Scientist: The target is peptidase S51 from Candidatus Uhrbacteria.

Target sequence: MSITLILTSAGMRMKNEILALLPKPAHQMKVAHIITAAKGEPDPSFAVRDVTFMRDLGFTVEDIDLEGKSIEELRPLFVDKDIVYVQGGNTFYLMKYICESGFDQLVQELIQQGKIYVGVSAGTIVAGTDIGTAEPADPNNVGLTDYTGMGLVDLVINPHHDRFGEEEAVQIYEHKTGKQVTRLTDNQMIVVVDGNIRIINHL

Starting minibinder: GIEELAAEVLDLATEVFALIQEASKTKSGADGARLTDFQHQAVRVAKYVDYMDEASMRKGYALLQELKALTEEIAS

In silico complex, binder last:
């Protein structure tokens, strides 16, 4: 089975490019929408807006929260899903519950079965090898000390690169850690097919 | 119009982020913690404002102006 990751900054802003990569039209695709990161935000209403948008495109969407679930409870929720859509929000909140639930193991099984991983903001960051680029943006209120990402791709990613002028903060992170950071704007997505990495531009 | 307002929100967010980063170089303790919180709030505005909704953008802009003023007060 082919392994496909679609790693976005701003999600369905890239709808045309995402739809072009899908094996079936939206109305034949079922989405597991992972809302956990949005719960880490004081106002998670963007996640509801995004669900409405995806349904308007024709997708069937089920919200799934990793918090408080075991891998055994999660696994049956994904059986009939085509897309694992990991929503943005607080990266440290998301990563905590990825680890606690065993979703890091489960998602590897799902993509090996040919399900498509779509990351948005925090959901893109956690797919890489290190989540530390989130530090200037996201409060670590859950006390996470291990910043290792899920490692689905061998990249360290900083999304929203053109939104708030964070290039200096990214350079400080690179200097401090010795790691190279892939900058991703809201008009870009990273596509990974069987380890082959490409950047696709909107416009 | 809406595109001009979106650009104004993003420009102010960039300005506020830079001010907070500069102030953080010399502040620690309670002031440092406040600056970190301000930084996180400013980024939230830039990330999550609905750039198709004037009311959302105006609310975000007002929050950024408040964060700017609070940052300048700490830095003075």
């Amino acid at each position: 089975m082919s392994i496909t990751l679609i790693l976005t900054s701003a999600g369905m802003r890239m709808k045309n490019e995402i739809l072009a990569l899908l094996p079936k039209p939206a109305h034949q695709m079922k989405v597991a929408h992972i809302i956990t990161a949005a719960k880490g935000e004081p106002d998670p209403s963007f996640a509801v807006r995004d669900v409405t948008f995806m349904r308007d495109l024709g997708f069937t969407v089920e919200d799934i929260d990793l918090e408080g679930k075991s891998i055994e409870e999660l696994r049956p929720l994904f059986v009939d899903k085509d897309i694992v859509y990991v929503q943005g929000g607080n990266t440290f909140y998301l990563m905590k519950y990825i680890c606690e639930s065993g979703f890091d193991q489960l998602v590897q099984e799902l993509i090996q079965q040919g399900k498509i991983y779509v990351g948005v903001s925090a959901g893109t960051i956690v797919a890489g090898t290190d989540i530390g680029t989130a530090e200037p943006a996201d409060p670590n209120n859950v006390g996470l000390t291990d910043y290792t990402g899920m490692g689905l791709v061998d990249l360290v990613i900083n999304p929203h690169h053109d939104r708030f002028g964070e290039e200096e903060a990214v350079q400080i992170y690179e200097h401090k850690t010795g790691k190279q950071v892939t900058r991703l704007t809201d008009n870009q997505m990273i596509v990974v097919v069987d380890g082959n990495i490409r950047i696709i531009n909107h416009l | 119009g809406i595109e001009e307002l979106a650009a104004e929100v993003l420009d102010l967010a960039t300005e506020v982020f830079a001010l907070i980063q500069e102030a953080s170089k010399t502040k620690s303790g309670a002031d440092g913690a406040r600056l970190t919180d301000f930084q996180h709030q400013a980024v939230r505005v830039a990330k999550y404002v609905d750039y198709m909704d004037e009311a959302s953008m105006r609310k975000g802009y007002a929050l950024l102006q408040e964060l700017k003023a609070l940052t300048e007060e700490i830095a003075s």

Colleague: All structures and binding outcomes here are computer predictions, not measurements.

Scientist: What does L10Y+F17I+Q39V+K47H do to the binder?

Colleague: Predicted affinity decreases sharply from the starting design, our reference. Originally, L10 rests against target R163, F17 against target F164 and E166, Q39 hydrogen-bonds to the target's P136 backbone, and K47 pairs with target D138. The mutant cannot be placed reliably, and no single substitution can be blamed.

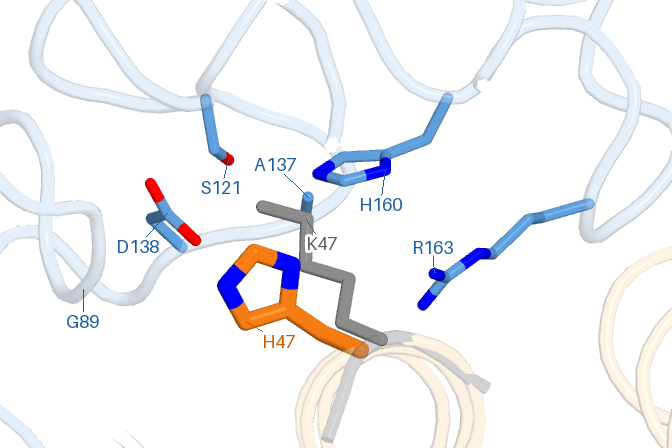
K47H overlaid on the reference pose near target D138, H160 and R163, with the old side chain gray, the new one orange and target residues blue. These views use one predicted model apiece and draw its polar contacts as dashes; some don't hold up in repeat predictions, and the text doesn't count them.

Scientist: What about H40Q, in the binder's second helix?

Colleague: It scores below the reference. Like histidine, glutamine hydrogen-bonds to the target's E135 backbone and lies against A137, D138 and P139. It even adds a bond to the D138 backbone, although binder T14 loses touch with target F164. The flat ring may fit this stretch better than a flexible amide.

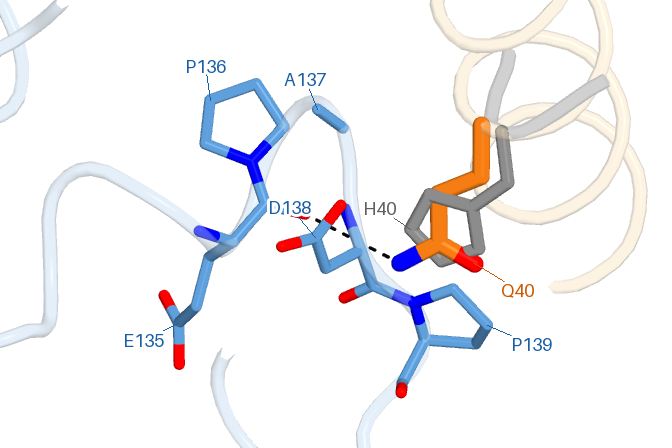
H40Q beside target residues E135 to P139.

Scientist: And H40G?

Colleague: Predicted affinity decreases. Glycine only grazes target A137, giving up histidine's hydrogen bond and packing. That again suggests the ring is useful, though glycine may also loosen the helix.

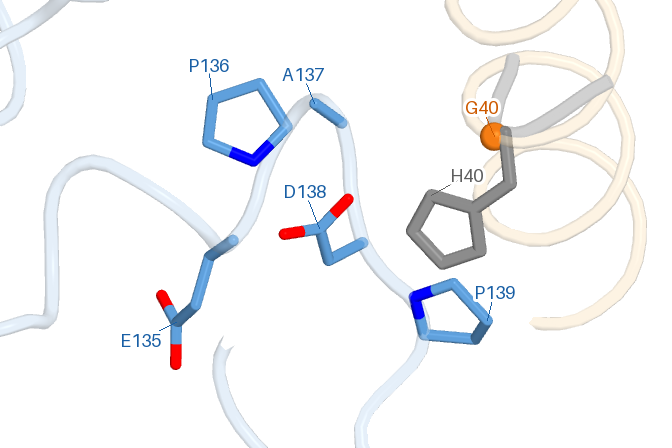
H40G with target E135, A137, D138 and P139.

Scientist: How does Q39N fare, one position earlier?

Colleague: This mutant scores above the reference and replaces it. The shorter amide keeps the hydrogen bond to the target's P136 backbone. Binder H40 now bonds to that backbone too, and binder K47 gains contacts with target S121 and F164, while binder T14 leaves F164. The helix may settle a little differently with asparagine.

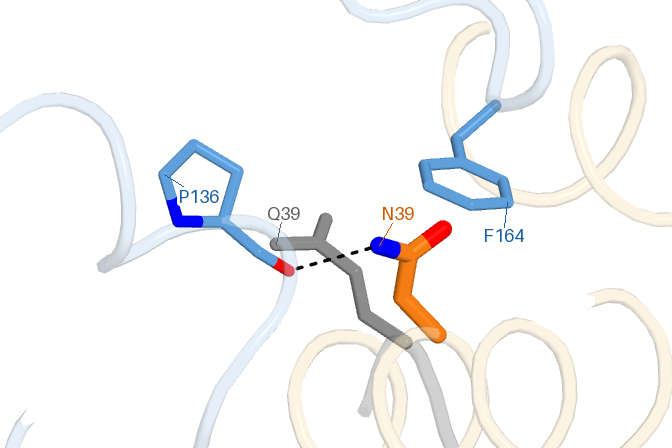
Q39N with target P136 and F164.

Scientist: With N39 in place, what does F17V do in the first helix?

Colleague: Predicted affinity decreases steeply. Phenylalanine lies against target F164, whereas valine makes no lasting contact. The binder shifts, and its R44 loses both a salt bridge to target D138 and a hydrogen bond to the target's A137 backbone. Valine is probably too short to replace an aromatic contact that helps seat the binder.

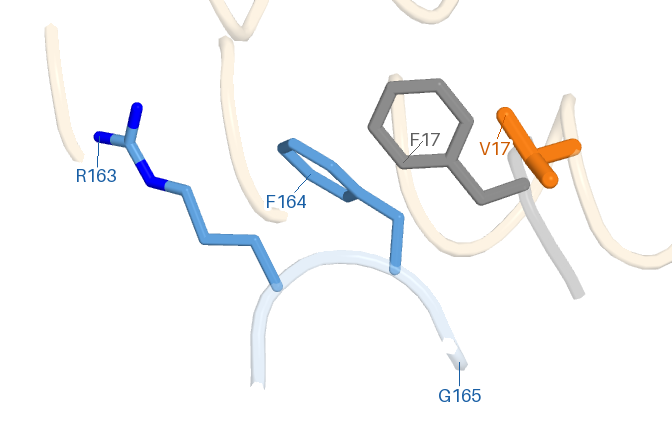
F17V near target R163, F164 and G165.

Scientist: What happens with Q21K+K47Y+Y48E+D50L?

Colleague: It scores far below the reference, with no dependable binding arrangement. In the reference, binder K47 contacts target S121, H160 and F164, binder Y48 leans on target E41 and F46, and binder D50 pairs with target R49. Replacing an aromatic ring with a negative charge beside E41 could be costly, but the other substitutions prevent a firm conclusion.

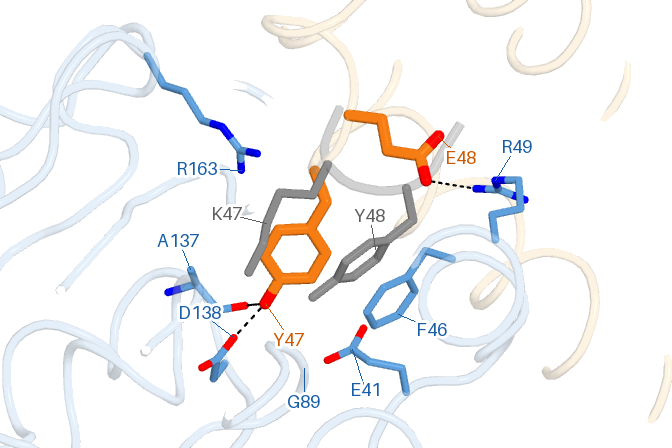
K47Y+Y48E among target E41, F46, R49, G89 and D138.

Scientist: And T14S+Q41R+L63S+Q65E, spread over all three helices?

Colleague: Predicted affinity increases, and all four enter the reference. None of these positions holds a steady target contact before or after. Elsewhere, binder L10 and D50 gain contacts with target R163, and the hydrogen bond to the target's G89 backbone passes from binder Y48 to K47. The benefit seems indirect and cannot be assigned to one substitution.

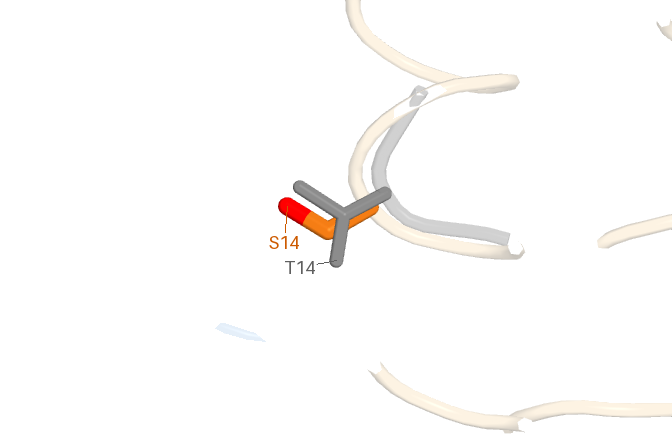
T14S, with no target residue near enough to be drawn.

Scientist: What does D53S do, in the loop after the second helix?

Colleague: It brings a large decrease in predicted affinity. Aspartate only brushes target R49, yet the serine mutant has no reliable placement. So faint a contact does not explain the result; the charge or the loop's shape may matter.

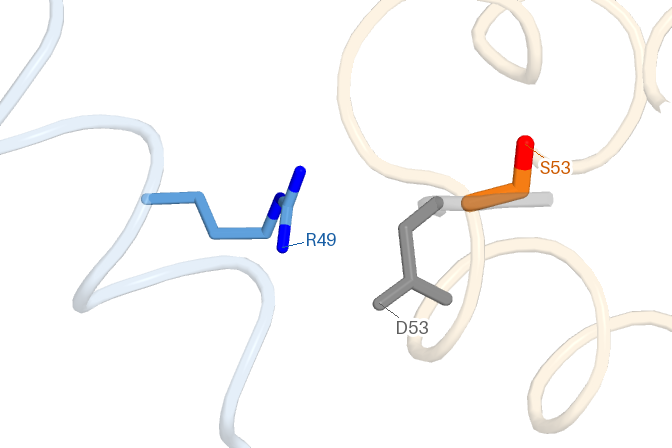
D53S overlaid on the reference pose beside target R49.

Scientist: How about V49F, late in the second helix?

Colleague: The mutant scores far below the reference. Valine makes only glancing contact with target R163, and with phenylalanine the binding geometry becomes uncertain. Perhaps the ring crowds the interface or disturbs the binder's own packing.

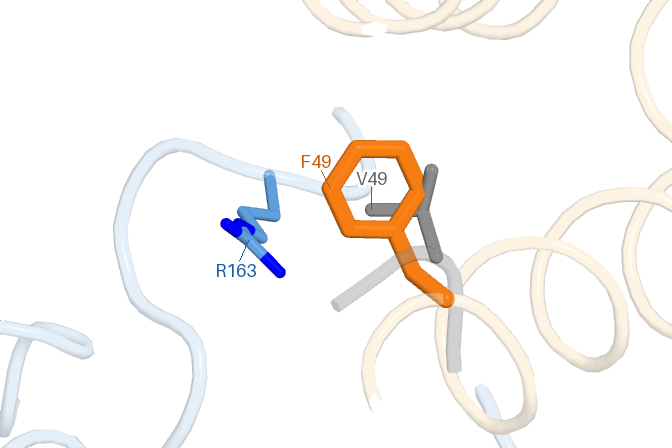
V49F overlaid on the reference pose beside target R163.

Scientist: And the same exchange in mid-helix, V43F?

Colleague: Predicted affinity decreases greatly. Valine nestles against target A137 and F164, and phenylalanine reaches P136 and E166 as well. However, binder R44 loses its bonds to target A137 and D138, and binder Q21 loses its bond to the target's G165 backbone. The larger residue touches more of the target but seems to push other polar contacts apart.

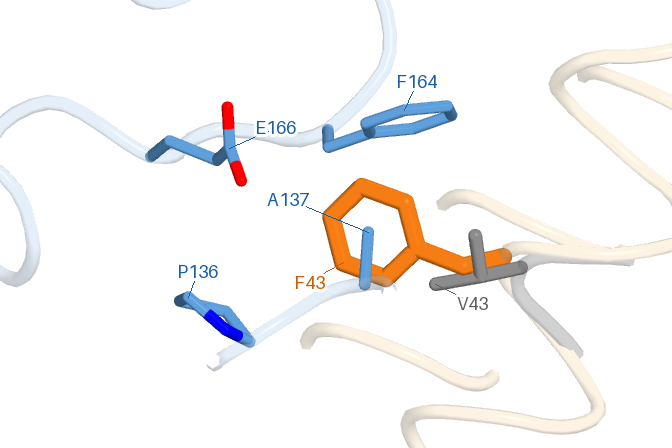
V43F among target P136, A137, F164 and E166.

Scientist: What does the binder's D50L do by itself?

Colleague: It scores below the reference. Aspartate, near the end of the second helix, forms salt bridges with target R13 and R163. Leucine instead rests against target R13 and D186, and that packing apparently fails to repay the lost charge attraction.

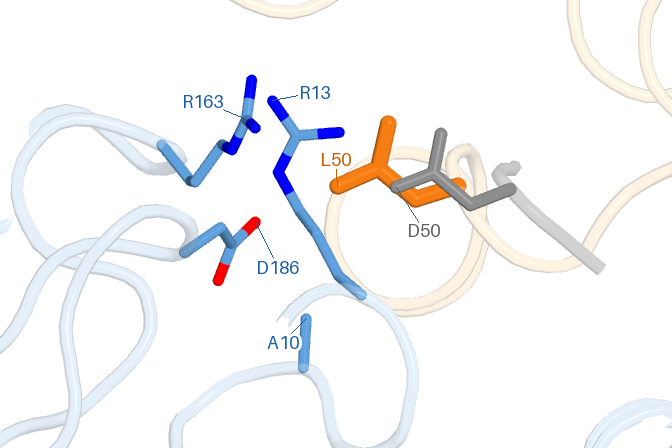
D50L with target A10, R13, R163 and D186.

Scientist: And D50G?

Colleague: Here predicted affinity decreases sharply, and no trustworthy complex emerges. Glycine cannot form those salt bridges either. It also lacks leucine's bulk and preference for helices, which may explain the larger cost.

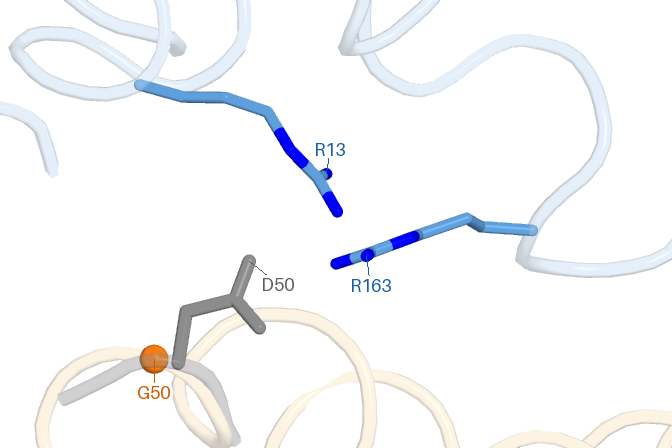
D50G overlaid on the reference pose near target R13 and R163.

Scientist: What comes of K47M, one helical turn earlier?

Colleague: Predicted affinity increases, making this the reference. Lysine bonds to the target's G89 backbone and pairs with its D138. Methionine gives up both but stays against target H160 and F164. Meanwhile, binder Q21, H40 and Y51 gain contacts with target E168, D138 and D50, respectively, though binder D50 loses its bridge to target R163. A flexible, nonpolar chain may suit the two rings while avoiding the cost of stripping water from a charge.

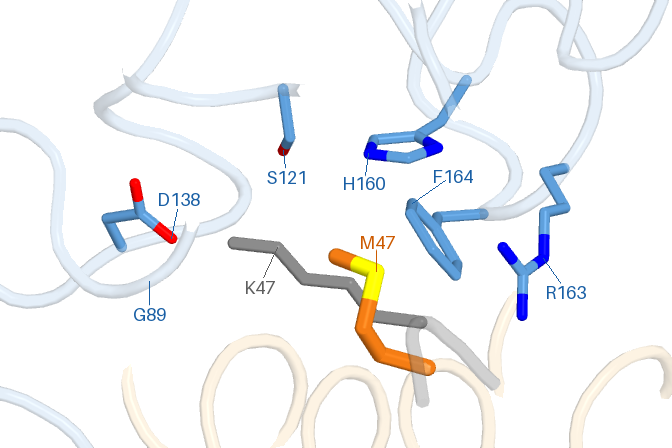
K47M among target G89, D138, H160 and F164.

Scientist: On that background, what about F17Y?

Colleague: It scores below the reference. Tyrosine keeps the contact with target F164 and extends to G165 and E166, but binder Q21 loses its hold on target E168, and binder H40 its bond to the target's D138 backbone. Accommodating the hydroxyl may displace those partners. Together with F17V, this suggests a preference for a plain aromatic ring.

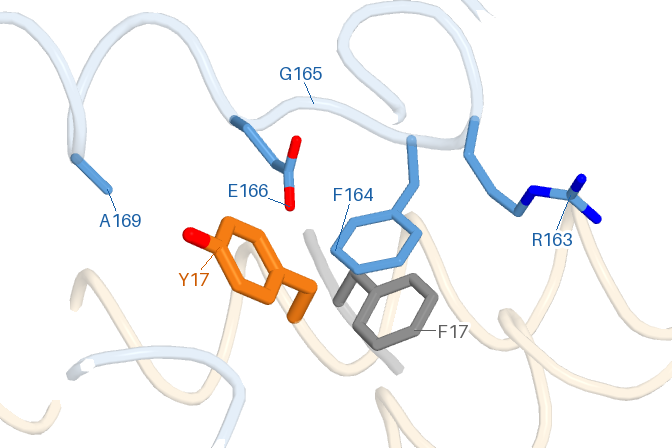
F17Y near target F164, G165 and E166.

Scientist: What if N39Q restores the original glutamine?

Colleague: Predicted affinity is essentially unchanged, so the reference keeps N39. Either amide bonds to the target's P136 backbone. Binder L10, S14 and F17 gain packing while Q21 and H40 lose hydrogen bonds, perhaps an even trade. Asparagine's earlier advantage seems to depend on the surrounding sequence.

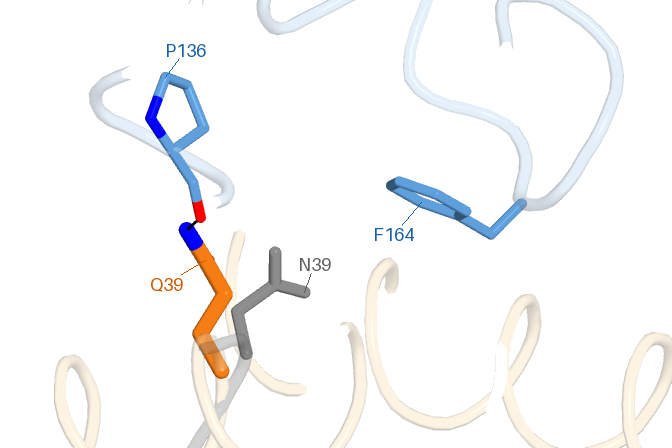
N39Q with target P136 and F164.

Scientist: How does K25Y+V43S+A46V+D50I compare?

Colleague: It scores far below the reference and cannot be positioned with confidence. Beforehand, binder K25 touches target E168, binder V43 and A46 both sit against target F164, and binder D50 only skims target R49. Serine could weaken the nonpolar patch and valine could crowd the alanine's site, but the effects cannot be separated.

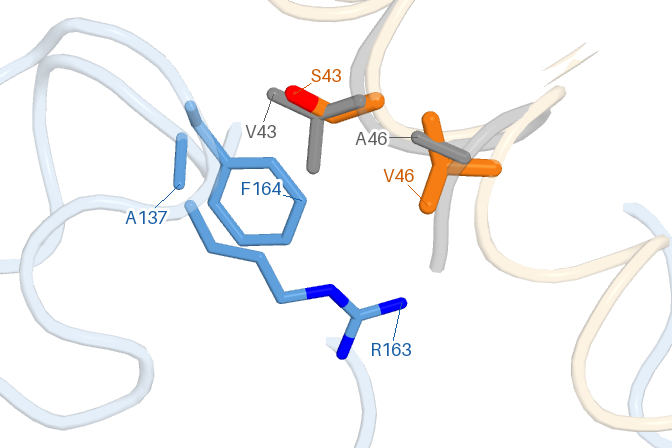
V43S+A46V overlaid on the reference pose near target A137, R163 and F164.

Scientist: And R44F, in the second helix?

Colleague: Predicted affinity decreases heavily, leaving no credible bound arrangement. Arginine forms salt bridges with target E41 and D138, lies against P42 and hydrogen-bonds to the A137 backbone. Phenylalanine offers neither a charge nor a hydrogen-bond donor, so it is probably a poor match for this acidic patch.

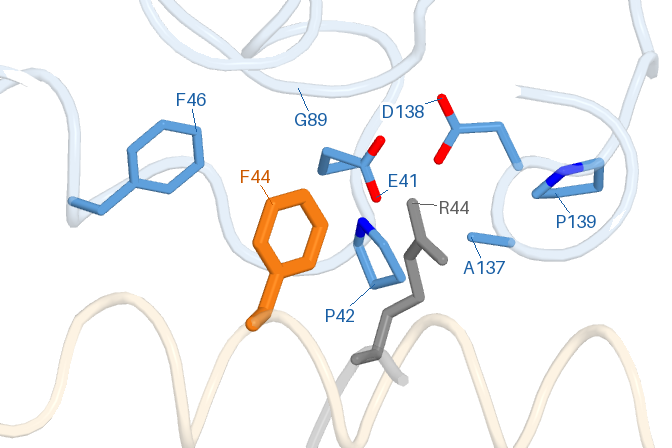
R44F among target E41, P42, A137 and D138.

Scientist: Which design comes out best overall?

Colleague: The one carrying T14S+Q39N+Q41R+K47M+L63S+Q65E. It scores far above the start, and its interface is predicted with confidence.

Final sequence: GIEELAAEVLDLASEVFALIQEASKTKSGADGARLTDFNHRAVRVAMYVDYMDEASMRKGYASLEELKALTEEIAS

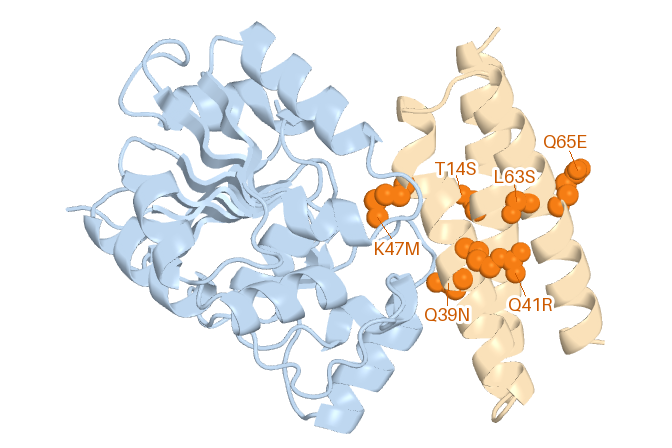
The whole final complex, with the target pale blue, the binder pale orange and side chains that differ from the start as orange spheres.

Scientist: So what does this target want from a binder?

Colleague: The predictions favor nonpolar side chains around target F164: a plain aromatic ring at binder F17, compact residues at V43 and A46, and a flexible, uncharged M47 that also reaches target H160.

Around that patch, they favor polar partners. An amide at binder position 39 and histidine at 40 bond to the target backbone between E135 and D138, while binder R44 bridges target E41 and D138. Binder Y48 and Y51 cover target F46, and binder Q21 and K25 meet target E168, although none of those four is changed alone. Aspartate is preferred at binder positions 50 and 53, even though neither holds a steady contact in the final complex.

They disfavor bulky rings at binder positions 43, 44 and 49, glycine at 40 or 50, and shrinking F17 or giving it a hydroxyl. Extra contacts at one residue do not ensure higher predicted affinity, especially when its neighbors lose theirs.